# Designing a minibinder against a NifU family Fe-S assembly protein

The site on this target, a SUF system FeS assembly protein of the NifU family from Rhodospirillales, posed a problem of mixed chemistry. A binder had to accommodate charged arginines alongside exposed methionines and cysteines, across both helices and loops. The starting design was a 66-residue minibinder that met this surface with two helices.

Target sequence: MSGAADVGDLYQRLIMERARAPLHAGRPARFDAEAEGDNPMCGDRVHLRLSCAGGAIGEVWHETRGCAICVASADLMADAVAGRSRAAAEELADAFEAMVATGAVPDREDFSELRALSGVHEYRSRHRCATLPWQALRAALTKTMETGHGG

Starting design: SRREELERILAILKILRDIFQEALDYVHDNFDTESEETQALMREFQRILDIFWSAIYDTEKEIDRL

Predicted structure:
């Protein structure tokens, strides 16, 4: 049976800590782009706001209503993408989504805390909980490109 | 002892969590996830799972303080 990938892997202590006391939850007074994501299958909803400086992501803030996995994923994502270029953040999103789909943790130094979510791959019902914040991130990043081009 | 009592509660909470996670997976895999009724059921199972995970976390923290 799949005892090695039990539900304990899904709710590691880091996930619960970030879900209960997120470091990046809130509504900033100023931001350069925003986007929302929702998942009707689990009721999760994410609202991201981000700032940009010099072609890089500054700060990312989220207002997330949902399960512990979704809140923790949003909060860990905000840590991981701060200071990165849009291209690097998109590449990180690709790697994270691949980890959720396959369970294989990328051999990358920037995945140390994100690896806490690798257990999600065993539970197809929970995949969208983990990936929803990253989909909202892509939408927000797209809006920064449109604004820059549309201007 | 207090530790023994909390460890027994923790074991029961983990069993219940595992049962509800199995139920959620079954619904996800075998029901029409585009159906409103299925989505509502999945949301209820997720809400219940979060309650058990919160209780498990609190119980583990209490054991740590012993």
């Amino acid at each position: 049976m799949s005892g090695a990938a039990d539900v304990g892997d899904l709710y590691q202590r880091l996930i619960m800590e970030r879900a209960r006391a997120p470091l990046h939850a809130g509504r900033p007074a100023r931001f350069d782009a925003e986007a929302e994501g929702d998942n009707p299958m689990c009721g999760d909803r994410v609202h991201l706001r981000l700032s940009c400086a010099g072609g890089a992501i500054g700060e990312v803030w989220h207002e997330t209503r949902g399960c512990a996995i979704c809140v923790a994923s949003a909060d860990l994502m905000a840590d991981a993408v701060a200071g990165r270029s849009r291209a690097a953040a998109e590449e990180l999103a690709d790697a994270f989504e691949a980890m959720v789909a396959t369970g294989a943790v990328p051999d990358r130094e920037d995945f140390s805390e994100l690896r806490a979510l690798s257990g999600v791959h065993e539970y197809r019902s929970r995949h969208r909980c983990a990936t929803l914040p990253w989909q909202a991130l892509r939408a927000a990043l797209t809006k920064t490109m449109e604004t820059g081009h549309g201007g | 002892s207090r530790r023994e009592e909390l460890e027994r509660i923790l074991a029961i909470l983990k069993i219940l969590r595992d049962i509800f996670q199995e139920a959620l997976d079954y619904v996800h895999d075998n029901f029409d996830t585009e159906s409103e009724e299925t989505q509502a059921l999945m949301r209820e199972f997720q809400r219940i799972l979060d309650i058990f995970w919160s209780a498990i976390y609190d119980t583990e923290k209490e054991i740590d303080r012993l």

All structures and outcomes here were computed, and none was measured in a laboratory.

## 1. Arginine in place of Asp25

On this prediction, arginine in place of the binder's Asp25 would make binding much weaker than in the starting design. In the first helix, the aspartate had rested against target Tyr123 and hydrogen-bonded to Ser125. The arginine candidate could not be placed reliably, perhaps because this spot needed a short hydrogen-bond acceptor.

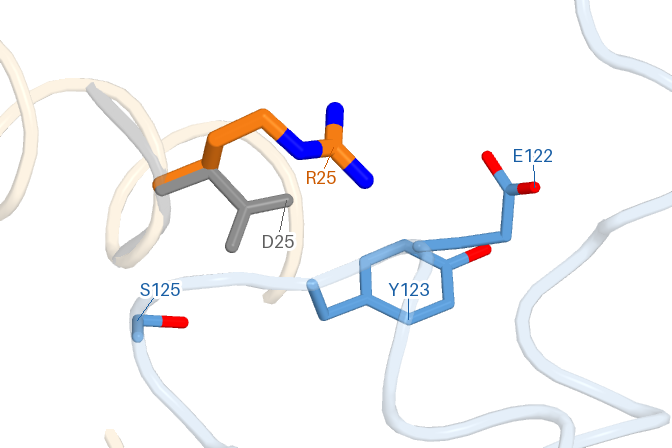
Arginine in place of Asp25, overlaid on the earlier pose near Glu122, Tyr123 and Ser125, with the old side chain gray, the new one orange and target residues blue. Dashes in these pictures mark polar contacts in a single prediction; the description keeps to bonds found in a majority of the models.

## 2. Lysine in place of Ser54

Against the starting design, lysine in place of Ser54 likely lost heavily on binding. The serine, in the second helix, had hydrogen-bonded to target Arg20. No dependable pose emerged with lysine, whose positive charge may have repelled that arginine.

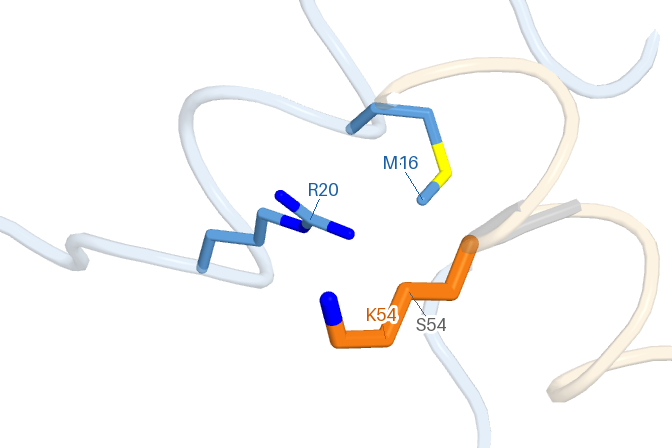
Lysine in place of Ser54, overlaid on the earlier pose near target Met16 and Arg20.

## 3. Asparagine in place of Ser54

Predicted affinity with asparagine in place of Ser54 stood above that of the starting design. Asparagine kept a hydrogen bond to target Arg20, although the serine's backbone bond disappeared, as did a bond from binder Gln46 to target Arg126. A neutral amide plausibly suited Arg20, but the contacts did not explain the gain. Asn54 was carried forward.

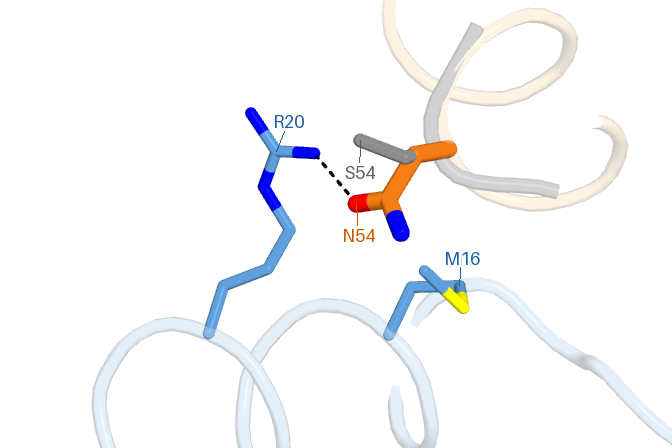
Asparagine in place of Ser54, with target Met16 and Arg20.

## 4. Phenylalanine in place of His28

Phenylalanine in place of His28 brought a steep decline in predicted affinity from the best design so far. The histidine, in the first helix, had lain against target Arg124 and Ser125. Phenylalanine kept both contacts and also reached Met41, which left the loss without an evident cause.

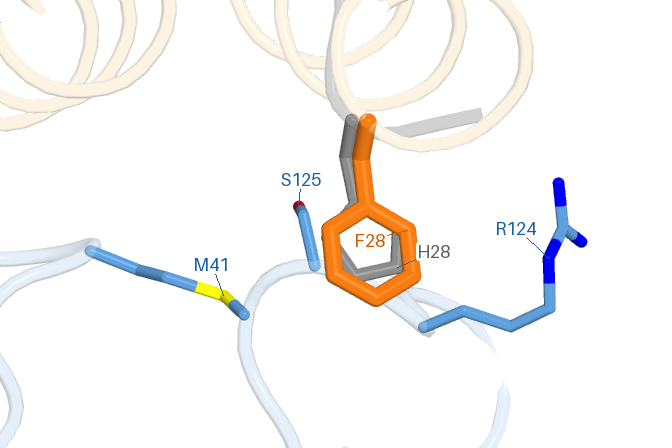
Phenylalanine in place of His28, with target Met41, Arg124 and Ser125.

## 5. Glutamine in place of Asp25

With glutamine in place of Asp25, binding was expected to be much weaker than in the best design so far. The aspartate had hydrogen-bonded to target Ser125, whereas the new candidate's position was uncertain. Glutamine can also accept hydrogen bonds, so that ability alone seemed insufficient.

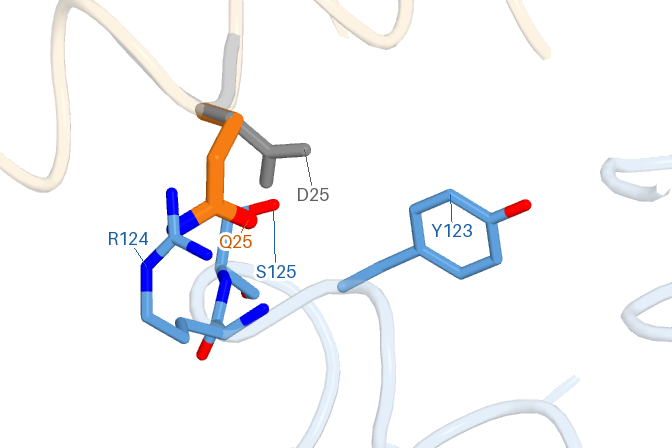
Glutamine in place of Asp25, overlaid on the earlier pose near target Tyr123, Arg124 and Ser125.

## 6. Leucine in place of Met42

Leucine in place of the binder's Met42 likely lost on binding to the best design so far. Both side chains reached from the second helix to target Met41. Flexible methionine may have fitted that loop residue more closely than branched leucine, though the contacts showed no difference.

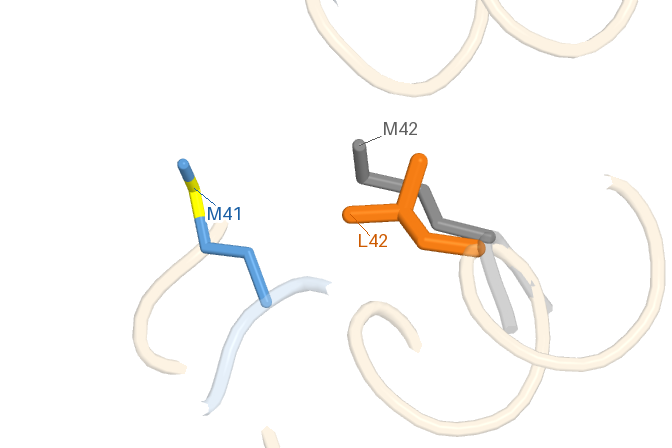
Leucine in place of Met42, with target Met41.

## 7. Valine in place of Asp29

Computed affinity with valine in place of Asp29 fell far below that of the best design so far. This first-helix aspartate had formed a salt bridge with target Arg124. Valine cannot pair with a charge, which may explain why no convincing complex was found.

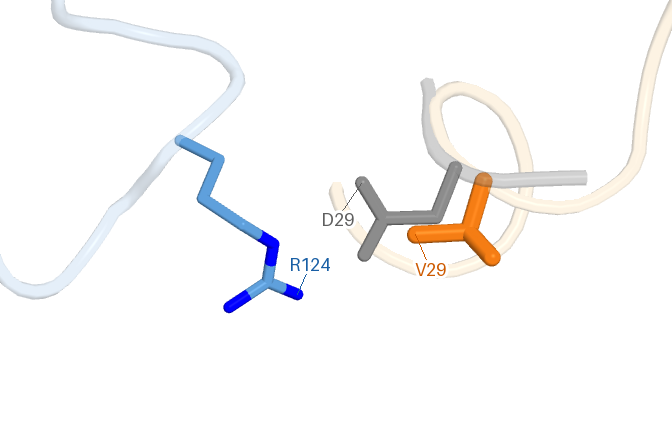
Valine in place of Asp29, overlaid on the earlier pose near target Arg124.

## 8. Phenylalanine in place of His28, isoleucine in place of Thr38

Phenylalanine in place of His28, together with isoleucine in place of Thr38, gave a large predicted decline from the best design so far. His28 had touched target Arg124 and Ser125, while Thr38, in the second helix, had no consistent partner on the target. The candidate had no reliable pose. Phenylalanine had already fared poorly alone, and isoleucine did not rescue it.

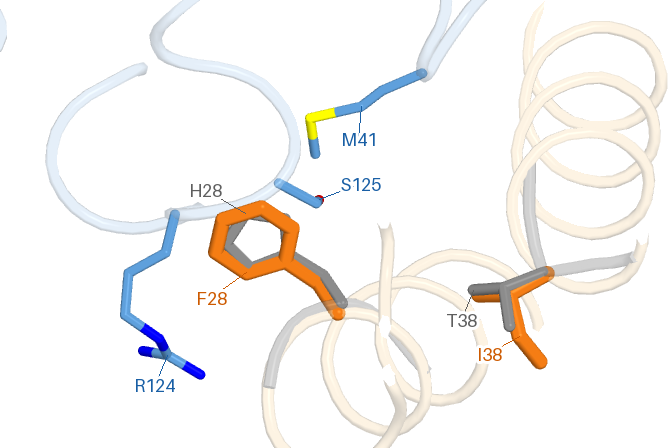
Phenylalanine in place of His28 and isoleucine in place of Thr38, overlaid on the earlier pose near target Met41, Arg124 and Ser125.

## 9. Arginine in place of Gln39

In the model, arginine in place of Gln39 made binding stronger than in the best design so far. Both residues, in the second helix, lay against target Pro40 and Met41, a contact that arginine's long hydrocarbon stem can supply. Elsewhere, binder Lys14 and Arg17 gained salt bridges to target Asp9, while contacts with target Val7 and Gly43 were lost. The benefit may therefore have been indirect. Arg39 was kept alongside Asn54.

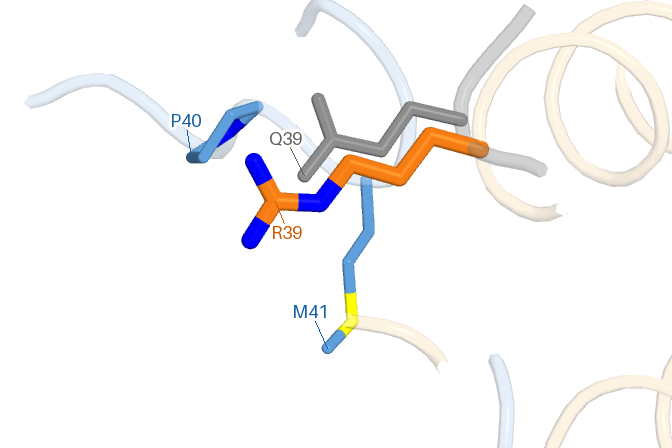
Arginine in place of Gln39, with target Pro40 and Met41.

## 10. Glutamate in place of Tyr57

Against the best design so far, glutamate in place of Tyr57 likely lost on binding by a wide margin. From the second helix, the tyrosine had covered target Arg13, Met16, Glu17 and Arg20. Glutamate left the pose unresolved, suggesting that a broad ring served this patch better than a negative charge, despite the two arginines.

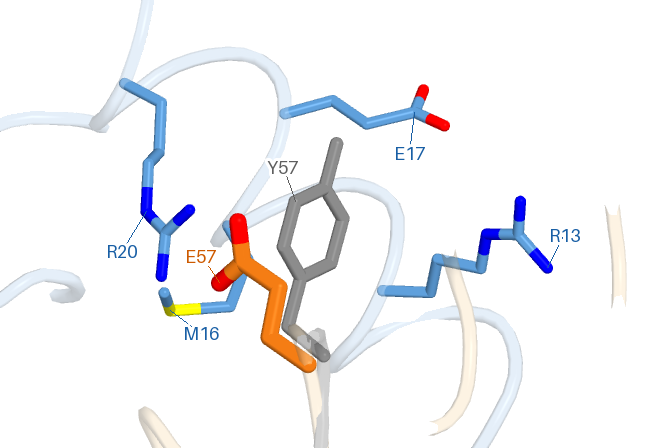
Glutamate in place of Tyr57, overlaid on the earlier pose near target Arg13, Met16, Glu17 and Arg20.

## 11. Tyrosine in place of Arg17

Modelled affinity with tyrosine in place of Arg17 stood below that of the best design so far. This first-helix arginine had made a salt bridge to target Asp9 and a hydrogen bond to Gln12. Tyrosine instead touched target Tyr11 and hydrogen-bonded to Arg126, and binder Lys14 also lost its bridge to Asp9. The new contacts apparently did not make up for the lost charge pairs.

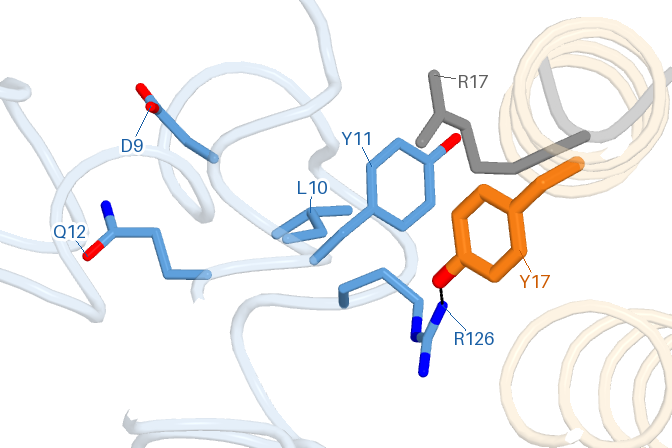
Tyrosine in place of Arg17, with target Asp9, Leu10, Tyr11, Gln12 and Arg126.

## 12. Tyrosine in place of Gln21, glutamate in place of Gln46

Tyrosine in place of Gln21 and glutamate in place of Gln46 together marked a sharp drop in predicted affinity from the best design so far. In the first helix, Tyr21 kept contact with target Tyr123 and added Arg126, but lacked the glutamine's hydrogen bond to Ser125. In the second, Glu46 stayed against target Cys42 and turned a packing contact with Arg126 into a salt bridge. Binder Arg17 lost its bridge to target Asp9, and binder Glu60 came near that like charge. This candidate could not separate the two replacements' effects.

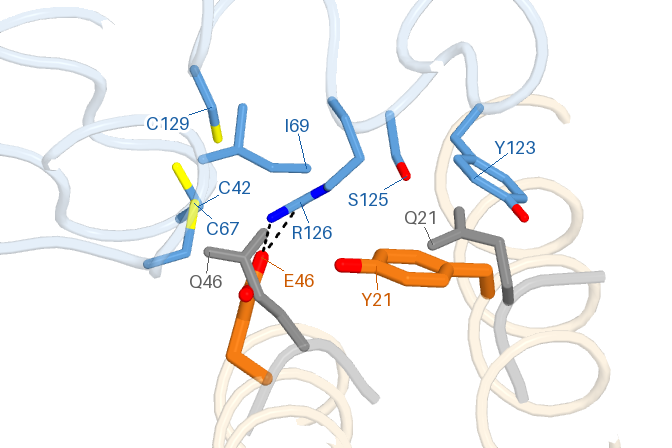
Tyrosine in place of Gln21 and glutamate in place of Gln46, with target residues including Cys42, Tyr123, Ser125 and Arg126.

## 13. Arginine in place of Leu24, phenylalanine in place of His28

Arginine in place of Leu24, with phenylalanine in place of His28, was predicted to make binding much weaker than in the best design so far. The original residues, a helical turn apart, had both touched target Ser125, with His28 also meeting Arg124. The candidate could not be positioned with confidence. Added positive charge near target Arg124 and Arg126 may have hurt, but the arginine was never tested alone.

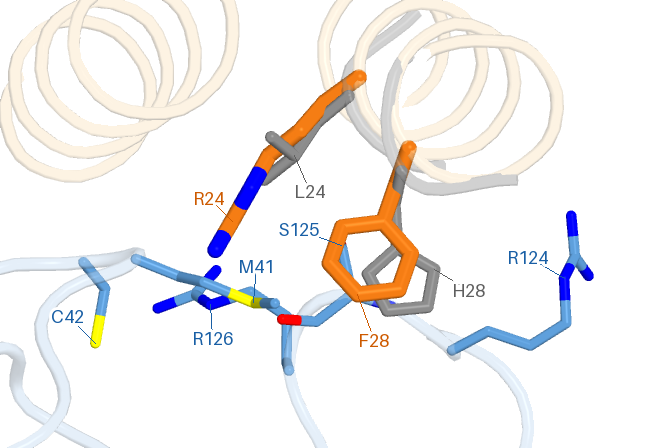
Arginine in place of Leu24 and phenylalanine in place of His28, overlaid on the earlier pose near target Met41, Cys42, Arg124, Ser125 and Arg126.

## 14. Phenylalanine in place of His28, histidine in place of Gln46

Against the best design so far, phenylalanine in place of His28 with histidine in place of Gln46 likely won on binding. Phe28 again added target Met41 to its contacts with Arg124 and Ser125. His46 retained the glutamine's packing against Cys42 and Arg126 and added a hydrogen bond to Arg126, as an uncharged imidazole can. Histidine was never tried alone, and phenylalanine's solo test preceded Arg39, so neither could be given the credit. Both were carried forward.

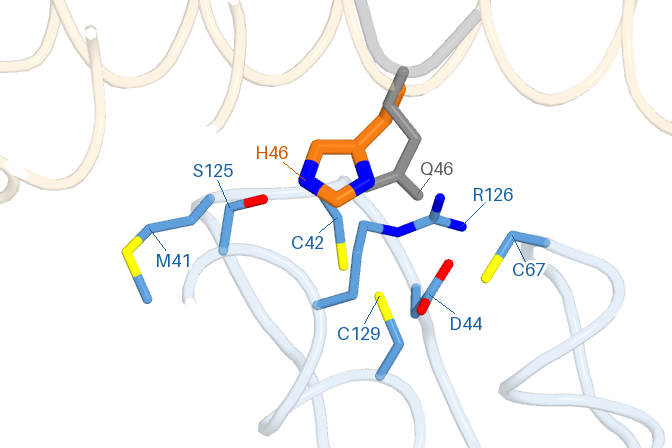
Histidine in place of Gln46, with target residues including Met41, Cys42, Cys67 and Arg126.

## 15. Glutamate in place of Asp25

Expected affinity with glutamate in place of Asp25 was far below that of the best design so far. Glutamate preserved the contact with target Tyr123 and the hydrogen bonds to Ser125 and the backbone of Arg124 and Ser125. However, binder Lys14 lost its bridge to target Asp9, Arg17 its bond to Gln12, and Asp29 its packing against Arg124. The extra methylene may have displaced the first helix, consistent with all three longer residues faring poorly here.

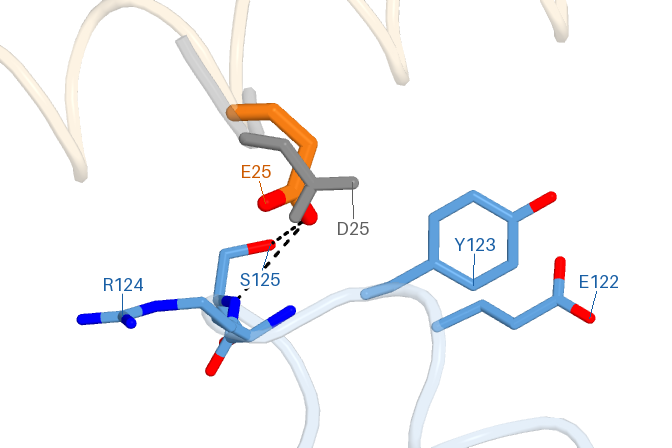
Glutamate in place of Asp25, with target Glu122, Tyr123, Arg124 and Ser125.

## 16. Tyrosine in place of Gln21

Tyrosine in place of Gln21, this time alone, produced a large decline in computed affinity from the best design so far. The glutamine had touched target Tyr123 and hydrogen-bonded to Ser125 and Arg126. Tyrosine packed against Tyr123 and Arg126 but made neither bond. Both Tyr21 candidates thus lost the bond to Ser125, suggesting that polar pairing mattered more here than bulk.

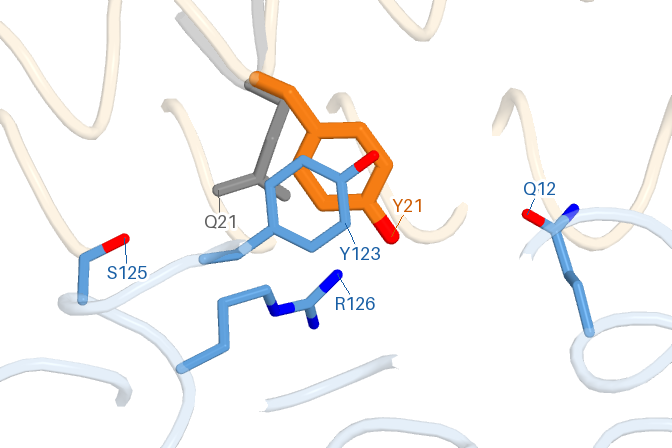
Tyrosine in place of Gln21, with target Gln12, Tyr123, Ser125 and Arg126.

## 17. Tyrosine in place of Leu49, valine in place of Trp53

On this prediction, tyrosine in place of Leu49 and valine in place of Trp53 would leave binding much weaker than in the best design so far. Both sat in the second helix. Tyr49 packed against target Arg126, which leucine had only grazed. Trp53 had spanned target Gln12, Ile15, Met16 and Ile69, whereas valine reached only Met16, and several first-helix contacts also disappeared. Losing the large ring was a plausible cause, though neither replacement was isolated.

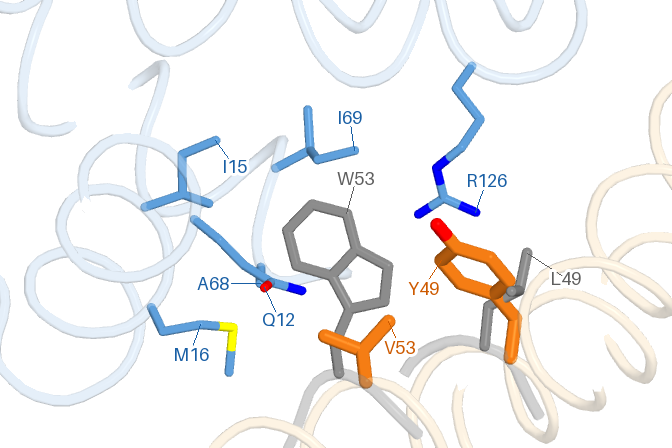
Tyrosine in place of Leu49 and valine in place of Trp53, with target Gln12, Ile15, Met16, Ala68, Ile69 and Arg126.

## The best design and what the target favored

Candidate 14 was the best overall, carrying Phe28, Arg39, His46 and Asn54. Its interface was modelled with confidence, and its predicted binding was far stronger than that of the starting design.

Final design: SRREELERILAILKILRDIFQEALDYVFDNFDTESEETRALMREFHRILDIFWNAIYDTEKEIDRL

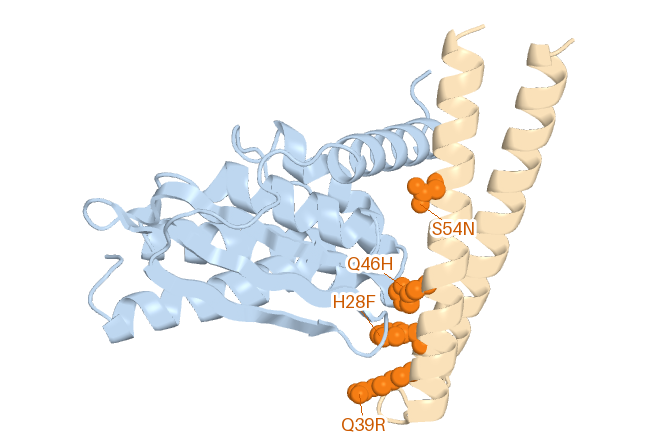
The whole final complex, with the target pale blue, the binder pale orange and side chains that differ from the start shown as orange spheres.

On the binder's first helix, the predictions favored precise polar contacts: short, acidic Asp25 and the amide of Gln21 at target Ser125, Asp29 opposite target Arg124, and positive Arg17 opposite target Asp9. Phe28 was favored only in the design that also held Arg39 and His46.

On the second helix, they favored the long side chains of Arg39 and Met42 against target Met41, and neutral, polar Asn54 beside target Arg20. They also favored the broad ring of Tyr57 over target Met16 and, less certainly, that of Trp53.

The changes to avoid, by these predictions, were lengthening residue 25, putting tyrosine at 17 or 21, removing the acid at 29, using leucine at 42, placing a positive charge at 54 and trading the ring at 57 for an acid.